# A minibinder on the edge of an asparaginase-domain sheet

A leucine in a loop near the target's N-terminus sits where the binder's hairpin and helix converge, with aromatic and aliphatic side chains gathered around it. The target is a bacterial L-asparaginase N-terminal domain-containing protein, and the binder is a 78-residue miniprotein. All structures and binding outcomes here come from computation, and none has been measured.

Target sequence: MVSGEEGAPKEILPLNDVAVINVEPGLANPKSARAIFDLCLQNNPKALVLSTYASGALPDAFTPLISEFSKRDTPVFVVAGNYGSDHGIQTIDYRTQVGPIKAGATLLRDVNVKHLPDVAQAVQSAINQGLTGEALKQAIVEKFGTPVEVAK

Starting binder: MSDFDYDDFKFEIYFYKGNGTVHLNVVASGFLKTVTVTLTVNGREFTFRIENEDLDFEDMLERLLRKAQRRWREAVRD

Modelled complex:
């Protein structure tokens, strides 16, 4: 628990290893996005998994919120919100993906929103092995891959 | 009236630790001024709703999540 400041968590929830946020694309309102992320952030998870748009793009409101997780050395993984495919985010085609990456998010290549439970379990398994922060990130990247940057 | 966004939306939050799972499903209706949170802890459901409140959306959400948090801690501790 963090002492003494505004917005400091009053309690840490008992299940605080992996937080997963699956939001519909219409949730671009900054106040609503902040409230959702603050709940997860106050729970002090060891990793966040986030799904929103089919391409893995995120509303602009999410970028500063992802940065807050990065400041805590908490990996943020993004999976594609593409239920109709067995693939995740294959390429970094453009700017719709750049904001999240600059904020510290890791886009996953081989999984999408229908695999969220599998991703969460893989992240939990890595945490059980004692991995956190960058080591946790690298283990998940090794398992699911990251998109290939395309020179367009 | 508060000035928070009353747009309709839906989102899910999952929390994991080991084999334990908590699922929060949140549905908001701006037209009805309702927020419903469904908490599922290892298959057991709890539903919390606030409607017709003259409160900021963030206040309503925090209030519902605190209720869910209490149920969550009680259900998972065992």
């Amino acid at each position: 628990m963090v002492s003494g400041e505004e917005g400091a968590p009053k309690e840490i929830l008992p299940l605080n290893d992996v937080a997963v946020i699956n939001v519909e694309p219409g949730l671009a309102n900054p106040k609503s996005a902040r409230a959702i992320f603050d709940l997860c952030l106050q729970n002090n998870p060891k990793a966040l998994v986030l799904s929103t748009y089919a391409s893995g793009a995120l509303p602009d409101a999410f970028t500063p919120l992802i940065s807050e997780f990065s400041k805590r050395d908490t990996p943020v993984f993004v999976v594609a919100g593409n239920y109709g495919s067995d693939h995740g985010i294959q390429t970094i085609d453009y700017r719709t993906q750049v904001g999240p990456i600059k904020a510290g998010a890791t886009l996953l290549r081989d999984v999408n929103v229908k695999h969220l439970p599998d991703v969460a379990q893989a992240v939990q398994s890595a945490i059980n092995q004692g991995l956190t922060g960058e080591a946790l990130k690298q283990a998940i990247v090794e398992k699911f891959g990251t998109p290939v940057e395309v020179a367009k | 009236m508060s000035d928070f966004d009353y747009d309709d939306f839906k989102f899910e939050i999952y929390f994991y630790k080991g084999n334990g799972t908590v699922h929060l499903n949140v549905v908001a209706s701006g037209f009805l001024k309702t927020v419903t949170v469904t908490l599922t802890v290892n298959g057991r459901e709890f539903t919390f709703r606030i409607e017709n409140e003259d409160l900021d959306f963030e206040d309503m959400l925090e209030r519902l999540l605190r209720k869910a948090q209490r149920r969550w801690r009680e259900a998972v501790r065992d």

The binder's first strand pairs with the target's backbone from Asp17 to Glu24. Its helix runs past the target's Ser32 and Leu39 to the loop bearing that leucine, Leu15. Each round makes a substitution in the incumbent, the best design so far.

## The hairpin and the helix beside it

Round 1 puts arginine in place of the binder's Lys17, which rests against target Leu15 and Asp17 and hydrogen-bonds through its backbone to Gln124. The variant underperforms in silico, so the starting design stays. No reliable binding mode emerges; perhaps the broad guanidinium fits less easily than lysine's slender chain.

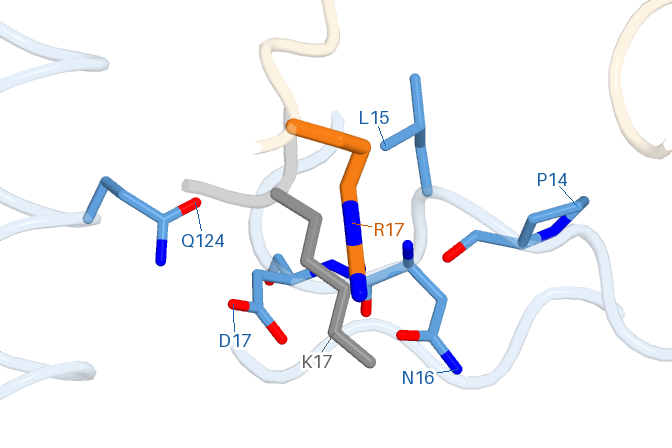
Arginine (orange) in place of Lys17 (gray), overlaid on the incumbent's pose, with target residues including Leu15, Asp17 and Gln124 in blue. The close-ups each come from a single predicted structure, whose polar contacts are dashed; some don't hold up in repeat predictions, and the text doesn't count them.

Round 2 tries isoleucine in place of Leu61, a binder helix residue that just grazes target Ala35. It underperforms, and its placement on the target is uncertain. With so little contact at stake, I suspect side-chain shape, since branching at the beta carbon suits a helix less well.

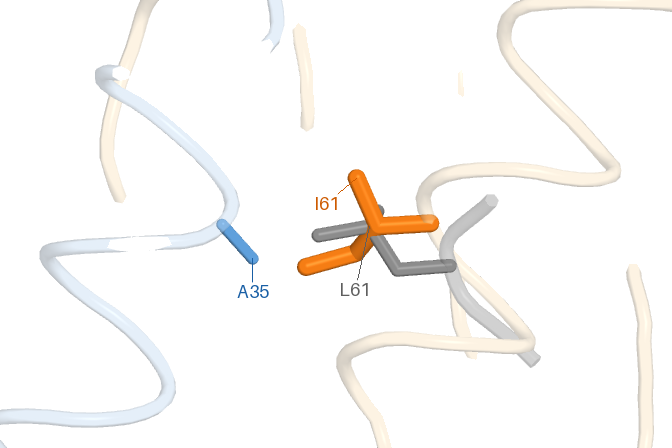
Isoleucine in place of Leu61, overlaid on the incumbent's pose near target Ala35.

In round 3, glutamate goes in place of the binder's Lys10, which pairs backbones with target Glu24 and lies against it. The incumbent outperforms this variant. The predicted arrangement is unreliable, but repulsion between neighbouring carboxylates is a plausible cause.

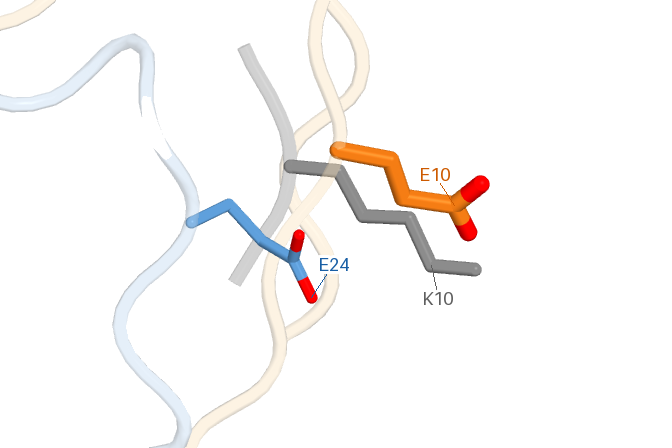
Glutamate in place of Lys10, beside target Glu24.

Round 4 puts alanine in place of Gly18, in the binder's hairpin turn, where the backbone hydrogen-bonds to target Gln124. This underperforms by a wide margin, with no well-defined complex. The turn may need backbone angles that glycine adopts easily, or lack room for a methyl group.

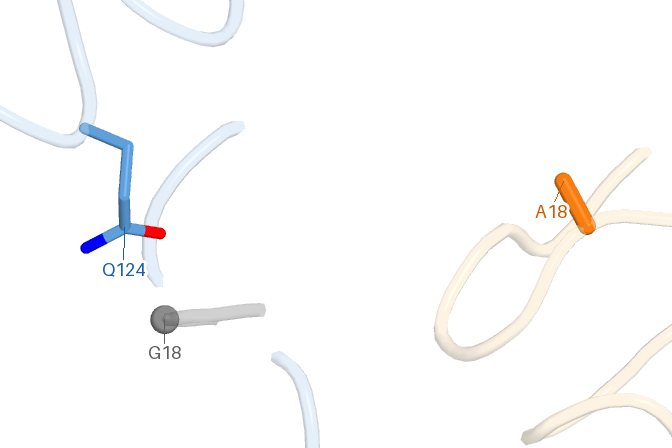
Alanine in place of Gly18, superposed on the incumbent near target Gln124.

## The rim and the patch around target Leu15

Round 5 has proline in place of Asp3, in the binder's N-terminal loop, where it makes no lasting contact with the target. The variant underperforms in silico and cannot be placed with confidence. The contacts do not explain why.

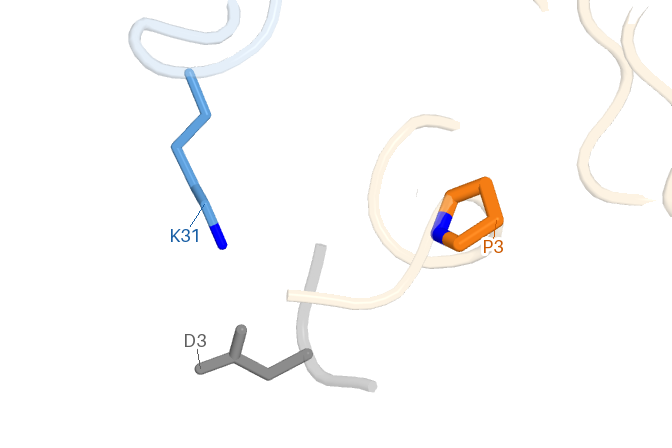
Proline in place of Asp3, overlaid on the incumbent's pose with target Lys31.

Round 6 sets leucine in place of Arg73, which forms a salt bridge from the binder's helix to target Glu11. The starting design outperforms it. The new contacts are uncertain, but leucine cannot pair with a carboxylate, and losing that attraction probably matters in this arrangement.

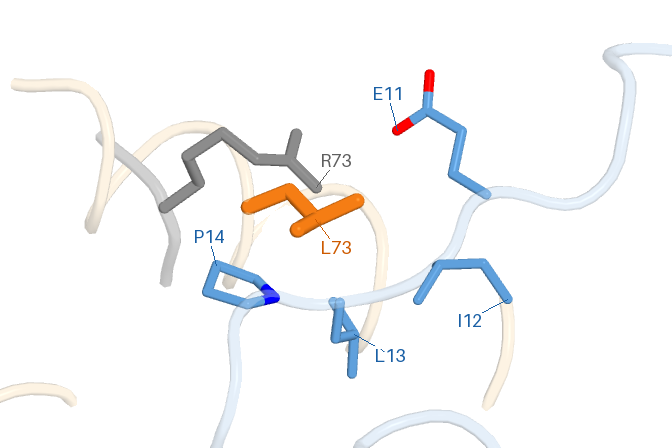
Leucine in place of Arg73, with the target loop from Glu11 to Pro14.

For round 7, leucine stands in place of the binder's Phe57, which leans on target Ser32. It underperforms, leaving the docking unresolved. A smaller side chain may cover the target's helix less well than the flat ring does.

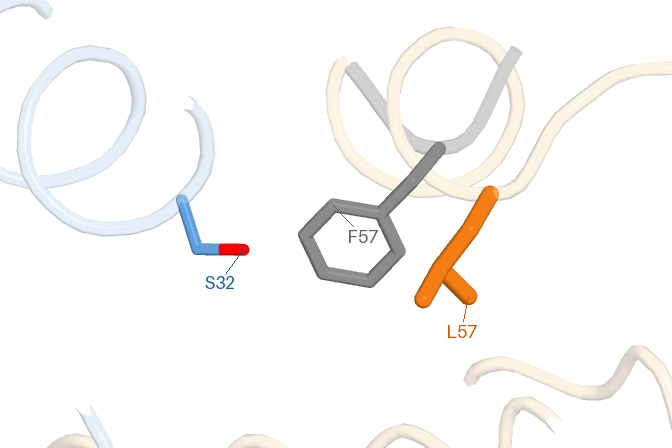
Leucine in place of Phe57, superposed on the incumbent beside target Ser32.

Round 8 puts alanine in place of Thr21, on the binder's second strand, which only brushes target Leu15. The variant underperforms and has no dependable orientation. Threonine favors strands more than alanine does, so the cost may lie within the hairpin itself.

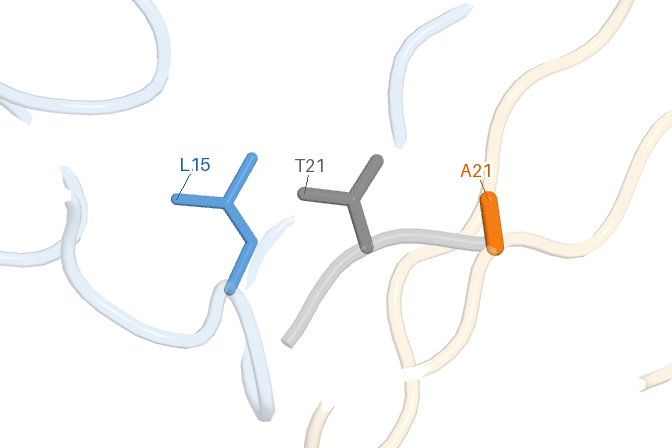
Alanine in place of Thr21, near target Leu15.

Round 9 brings glutamate in place of the binder's Trp72, which lies across target Leu13, Pro14 and Leu15. In silico, the incumbent outperforms it. No trustworthy complex results, probably because a short, charged side chain is a poor cover for this nonpolar patch.

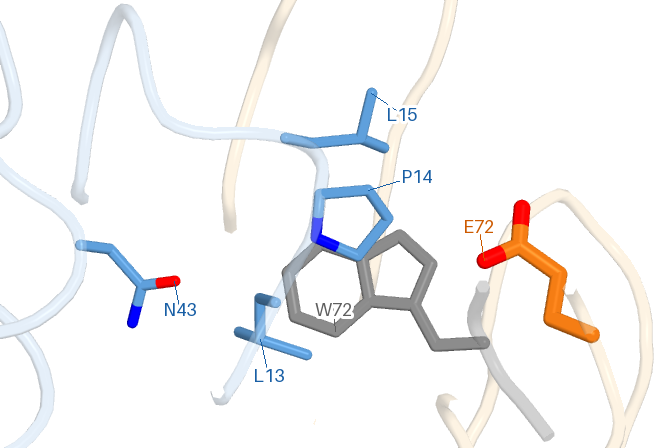
Glutamate in place of Trp72, with target Leu13, Pro14, Leu15 and Asn43.

Round 10 tries leucine in place of the binder's Lys17, the neighbour of target Leu15, Asp17 and Gln124. It underperforms, with its position on the target in doubt. Leucine might suit the adjacent leucine, but offers the aspartate no countercharge. Given the arginine result, charge alone is unlikely to be the explanation.

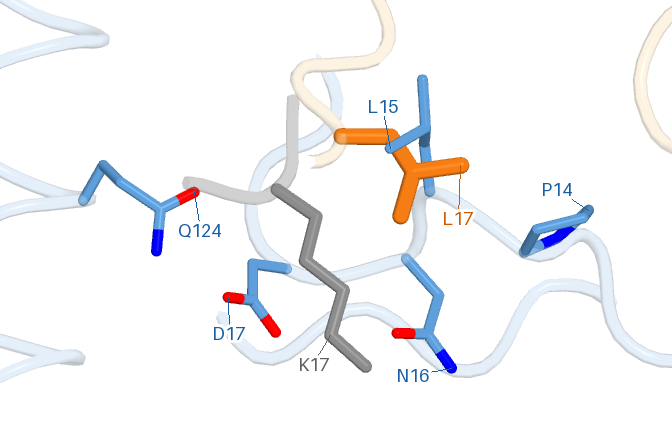
Leucine in place of Lys17, overlaid on the incumbent's pose near target Leu15, Asp17 and Gln124.

## The paired strand and its flanking loops

In round 11, arginine goes in place of the binder's Glu12, which hydrogen-bonds to target Asn22 through both backbone and side chain. The substitution underperforms and yields no convincing geometry. Exchanging a hydrogen-bond acceptor for a long, positive donor could spoil the side-chain pairing.

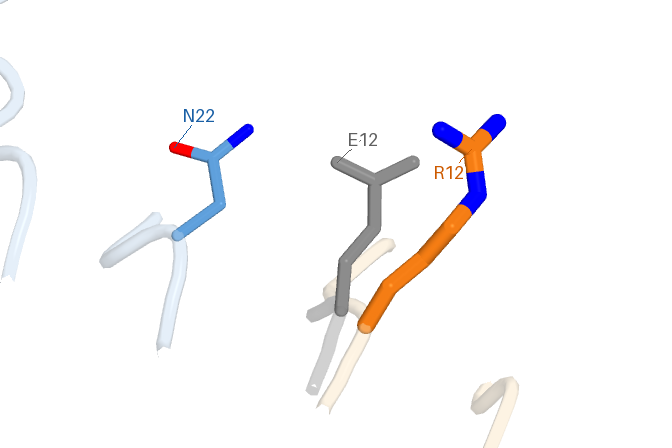
Arginine in place of Glu12, opposite target Asn22.

Round 12 puts phenylalanine in place of the binder's Lys17, where the lysine lies along target Leu15 and Asp17. The incumbent outperforms the variant, for which no clear binding mode is predicted. Taken with arginine and leucine, this suggests that the site prefers a narrow, flexible chain and a positive tip together.

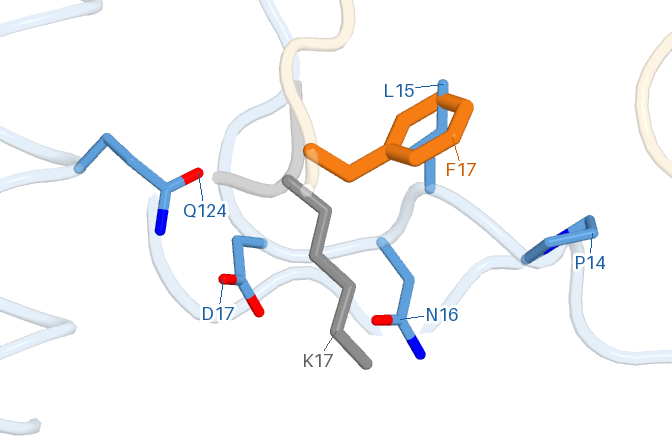
Phenylalanine in place of Lys17, superposed on the incumbent with target Leu15, Asp17 and Gln124.

Round 13 has tyrosine in place of Asp5, a binder loop residue in glancing contact with target Asn29. It underperforms in silico. The complex is too uncertain to show what the ring does, and so faint an original contact offers no explanation.

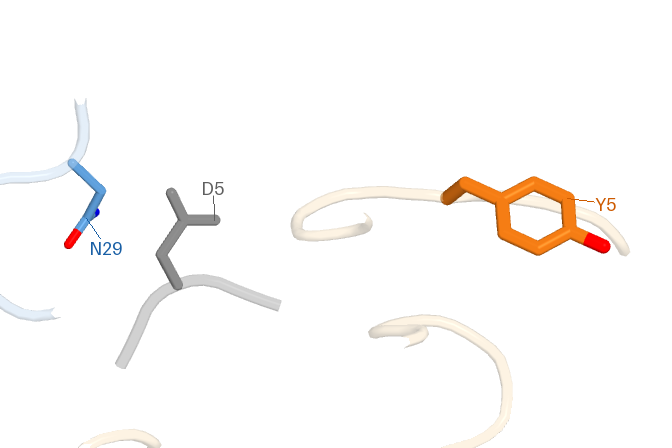
Tyrosine in place of Asp5, overlaid on the incumbent's pose near target Asn29.

Round 14 sets isoleucine in place of the binder's Tyr16. The tyrosine pairs its backbone with target Asp17 and Val18, and lies against Val18, Val20 and Ala120. This variant outperforms the starting design in silico and becomes the incumbent. Isoleucine keeps the backbone hydrogen bonds but loses the tyrosine's packing, while the binder's Phe15 gains contact with target Leu39. My reading is that a compact, beta-branched residue steadies the strand, and that this is worth more than the ring's reach.

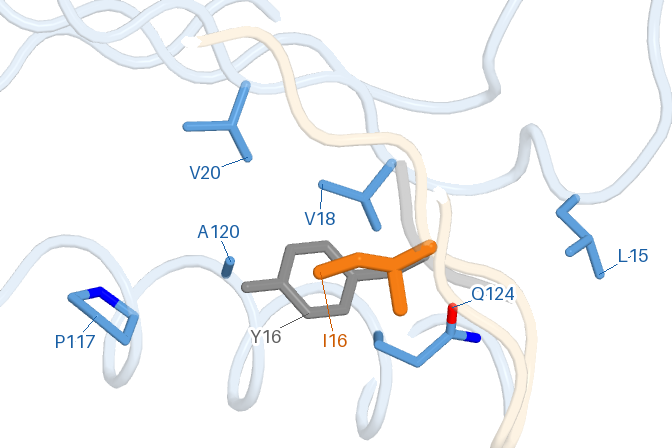
Isoleucine in place of Tyr16, with target residues including Val18, Val20 and Ala120.

With Ile16 carried forward, round 15 tries glycine in place of Asn19, a binder turn residue with no persistent target contact. It underperforms heavily and has no settled placement. Interface contacts cannot account for this, though a second consecutive glycine might leave the turn too flexible.

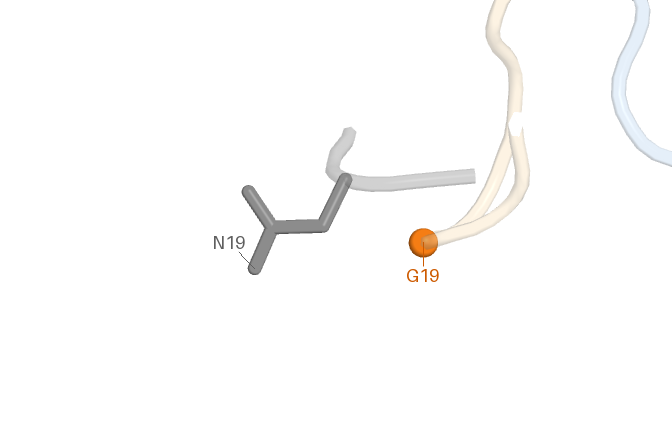
Glycine in place of Asn19, overlaid on the incumbent's pose, with no target residue close enough to draw.

Round 16 puts arginine in place of the binder's Lys17, now next to Ile16, where the lysine still rests on target Leu15 and Asp17. The incumbent outperforms it by a large margin. The binding mode is unresolved, as in round 1, and the apparent preference for lysine's slimmer shape survives the change next door.

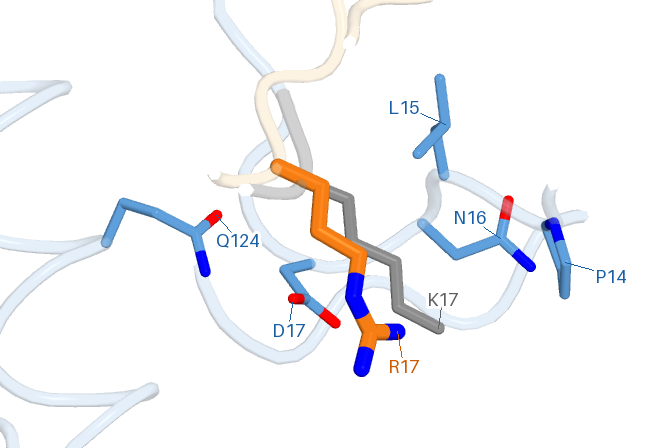
Arginine in place of Lys17, with target Pro14 through Asp17 and Gln124.

Round 17 brings alanine in place of the binder's Glu12, whose backbone and side chain both hydrogen-bond to target Asn22. The variant underperforms. Alanine keeps the backbone pairing but loses the side-chain bond. Together with the arginine result, this suggests that glutamate's side chain contributes beyond simply continuing the sheet.

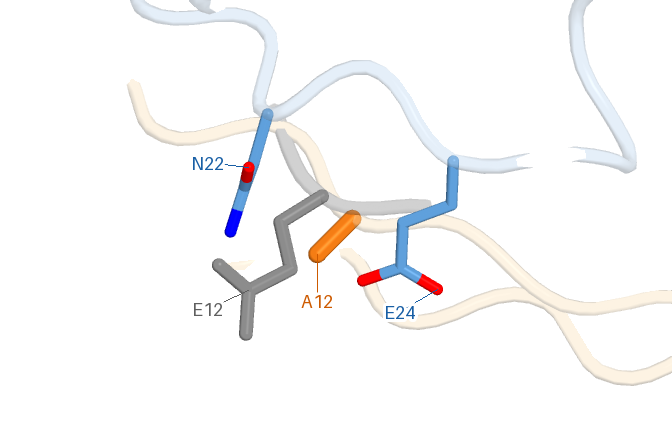
Alanine in place of Glu12, with target Asn22 and Glu24.

## The inner face of the binder's helix

Round 18 has phenylalanine in place of the binder's Leu61, which in this incumbent sits against target Ser32. In silico it underperforms. The ring keeps that contact and also reaches target Ala35 and Ile36, so touching more of the target is not sufficient. Since isoleucine also underperforms here, leucine's particular shape may let the helices settle together best.

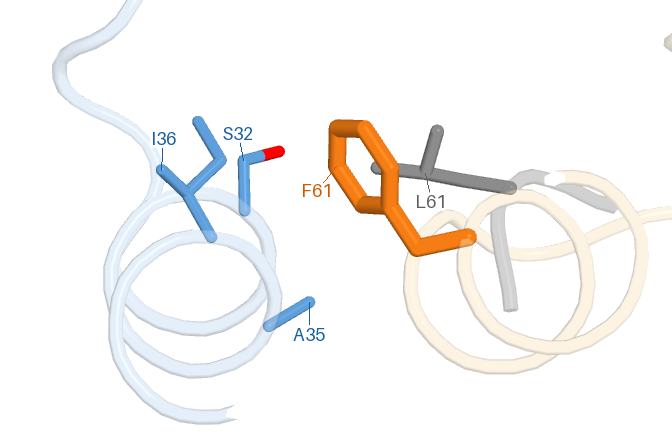
Phenylalanine in place of Leu61, with target Ser32, Ala35 and Ile36.

Round 19 puts threonine in place of the binder's Leu65, which lies against target Leu39 in the starting design but only skims Ala35 in the incumbent. The variant outperforms the incumbent by a wide margin in silico and replaces it. Thr65 rests against target Ile12, and the binder shifts on the target. Its Phe15 and Val22 now reach target Leu13, and its Phe57 gains target Ala35. In exchange, its Phe15 leaves target Ala19 and its Gln69 leaves target Leu39. The smaller side chain probably makes room for the target's N-terminal loop to tuck in, though nothing here separates the effect of size from that of the hydroxyl.

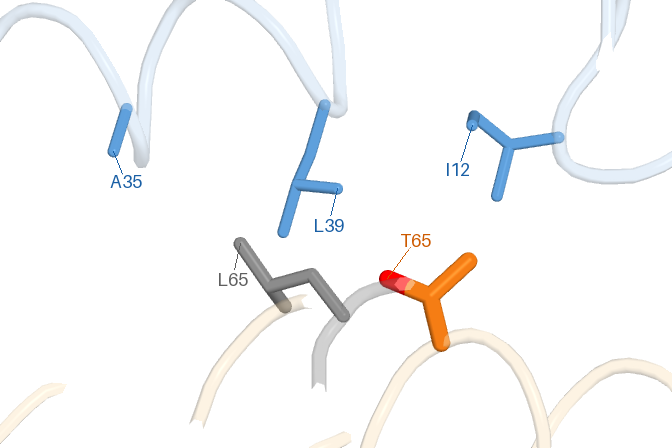
Threonine in place of Leu65, with target Ile12, Ala35 and Leu39.

## The whole interface

The best design carries isoleucine in place of Tyr16 and threonine in place of Leu65. It far outperforms the starting design in silico, and its interface is predicted with confidence.

Final binder: MSDFDYDDFKFEIYFIKGNGTVHLNVVASGFLKTVTVTLTVNGREFTFRIENEDLDFEDMLERLTRKAQRRWREAVRD

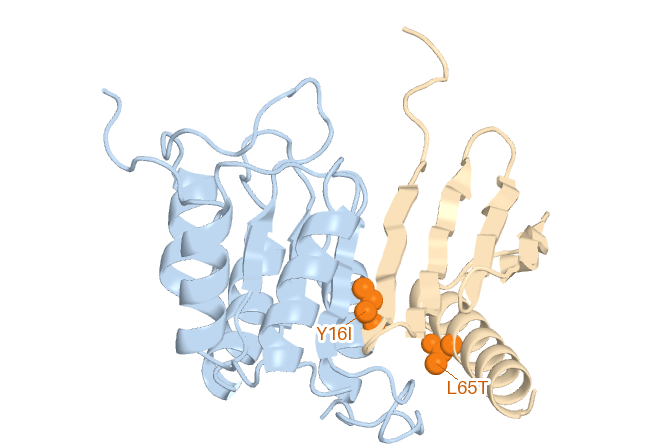
The final complex, with the target pale blue, the binder pale orange, and the binder's Ile16 and Thr65 side chains as orange spheres.

The predictions favor a binder that extends the target's sheet, with binder positions 10, 12, 14 and 16 pairing backbones with target Glu24, Asn22, Val20, and Val18 and Asp17, respectively. Along this strand they prefer lysine to an acid at 10, glutamate at 12, and isoleucine to tyrosine at 16. At the binder's turn they favor keeping Lys17, Gly18 and Asn19, since the largest losses come from substitutions there.

Nonpolar side chains carry much of the rest. The binder's Phe15, Val22 and Trp72 gather around target Leu13 and Leu15, while its Phe57 and Leu61 cover target Ala35 and Ile36. Its Phe9, Phe11 and Ile13 meet the surface around target Leu27 and Ile36, though they, like binder positions 14, 15 and 22, go untested. At binder position 65, the smaller threonine is favored against target Ile12, whose backbone also hydrogen-bonds to the binder's Gln69. Arginine is preferred to leucine at binder position 73 in the starting design, although its salt bridge is absent from the final contacts.

The predictions argue against putting an acid on the leucine-rich patch, trading the ring at binder position 57 for leucine, or adding bulk or beta branching at 61. They also give no support to treating the binder's Asp3, Asp5, Asn19 or Thr21 as free to change simply because they make little contact with the target.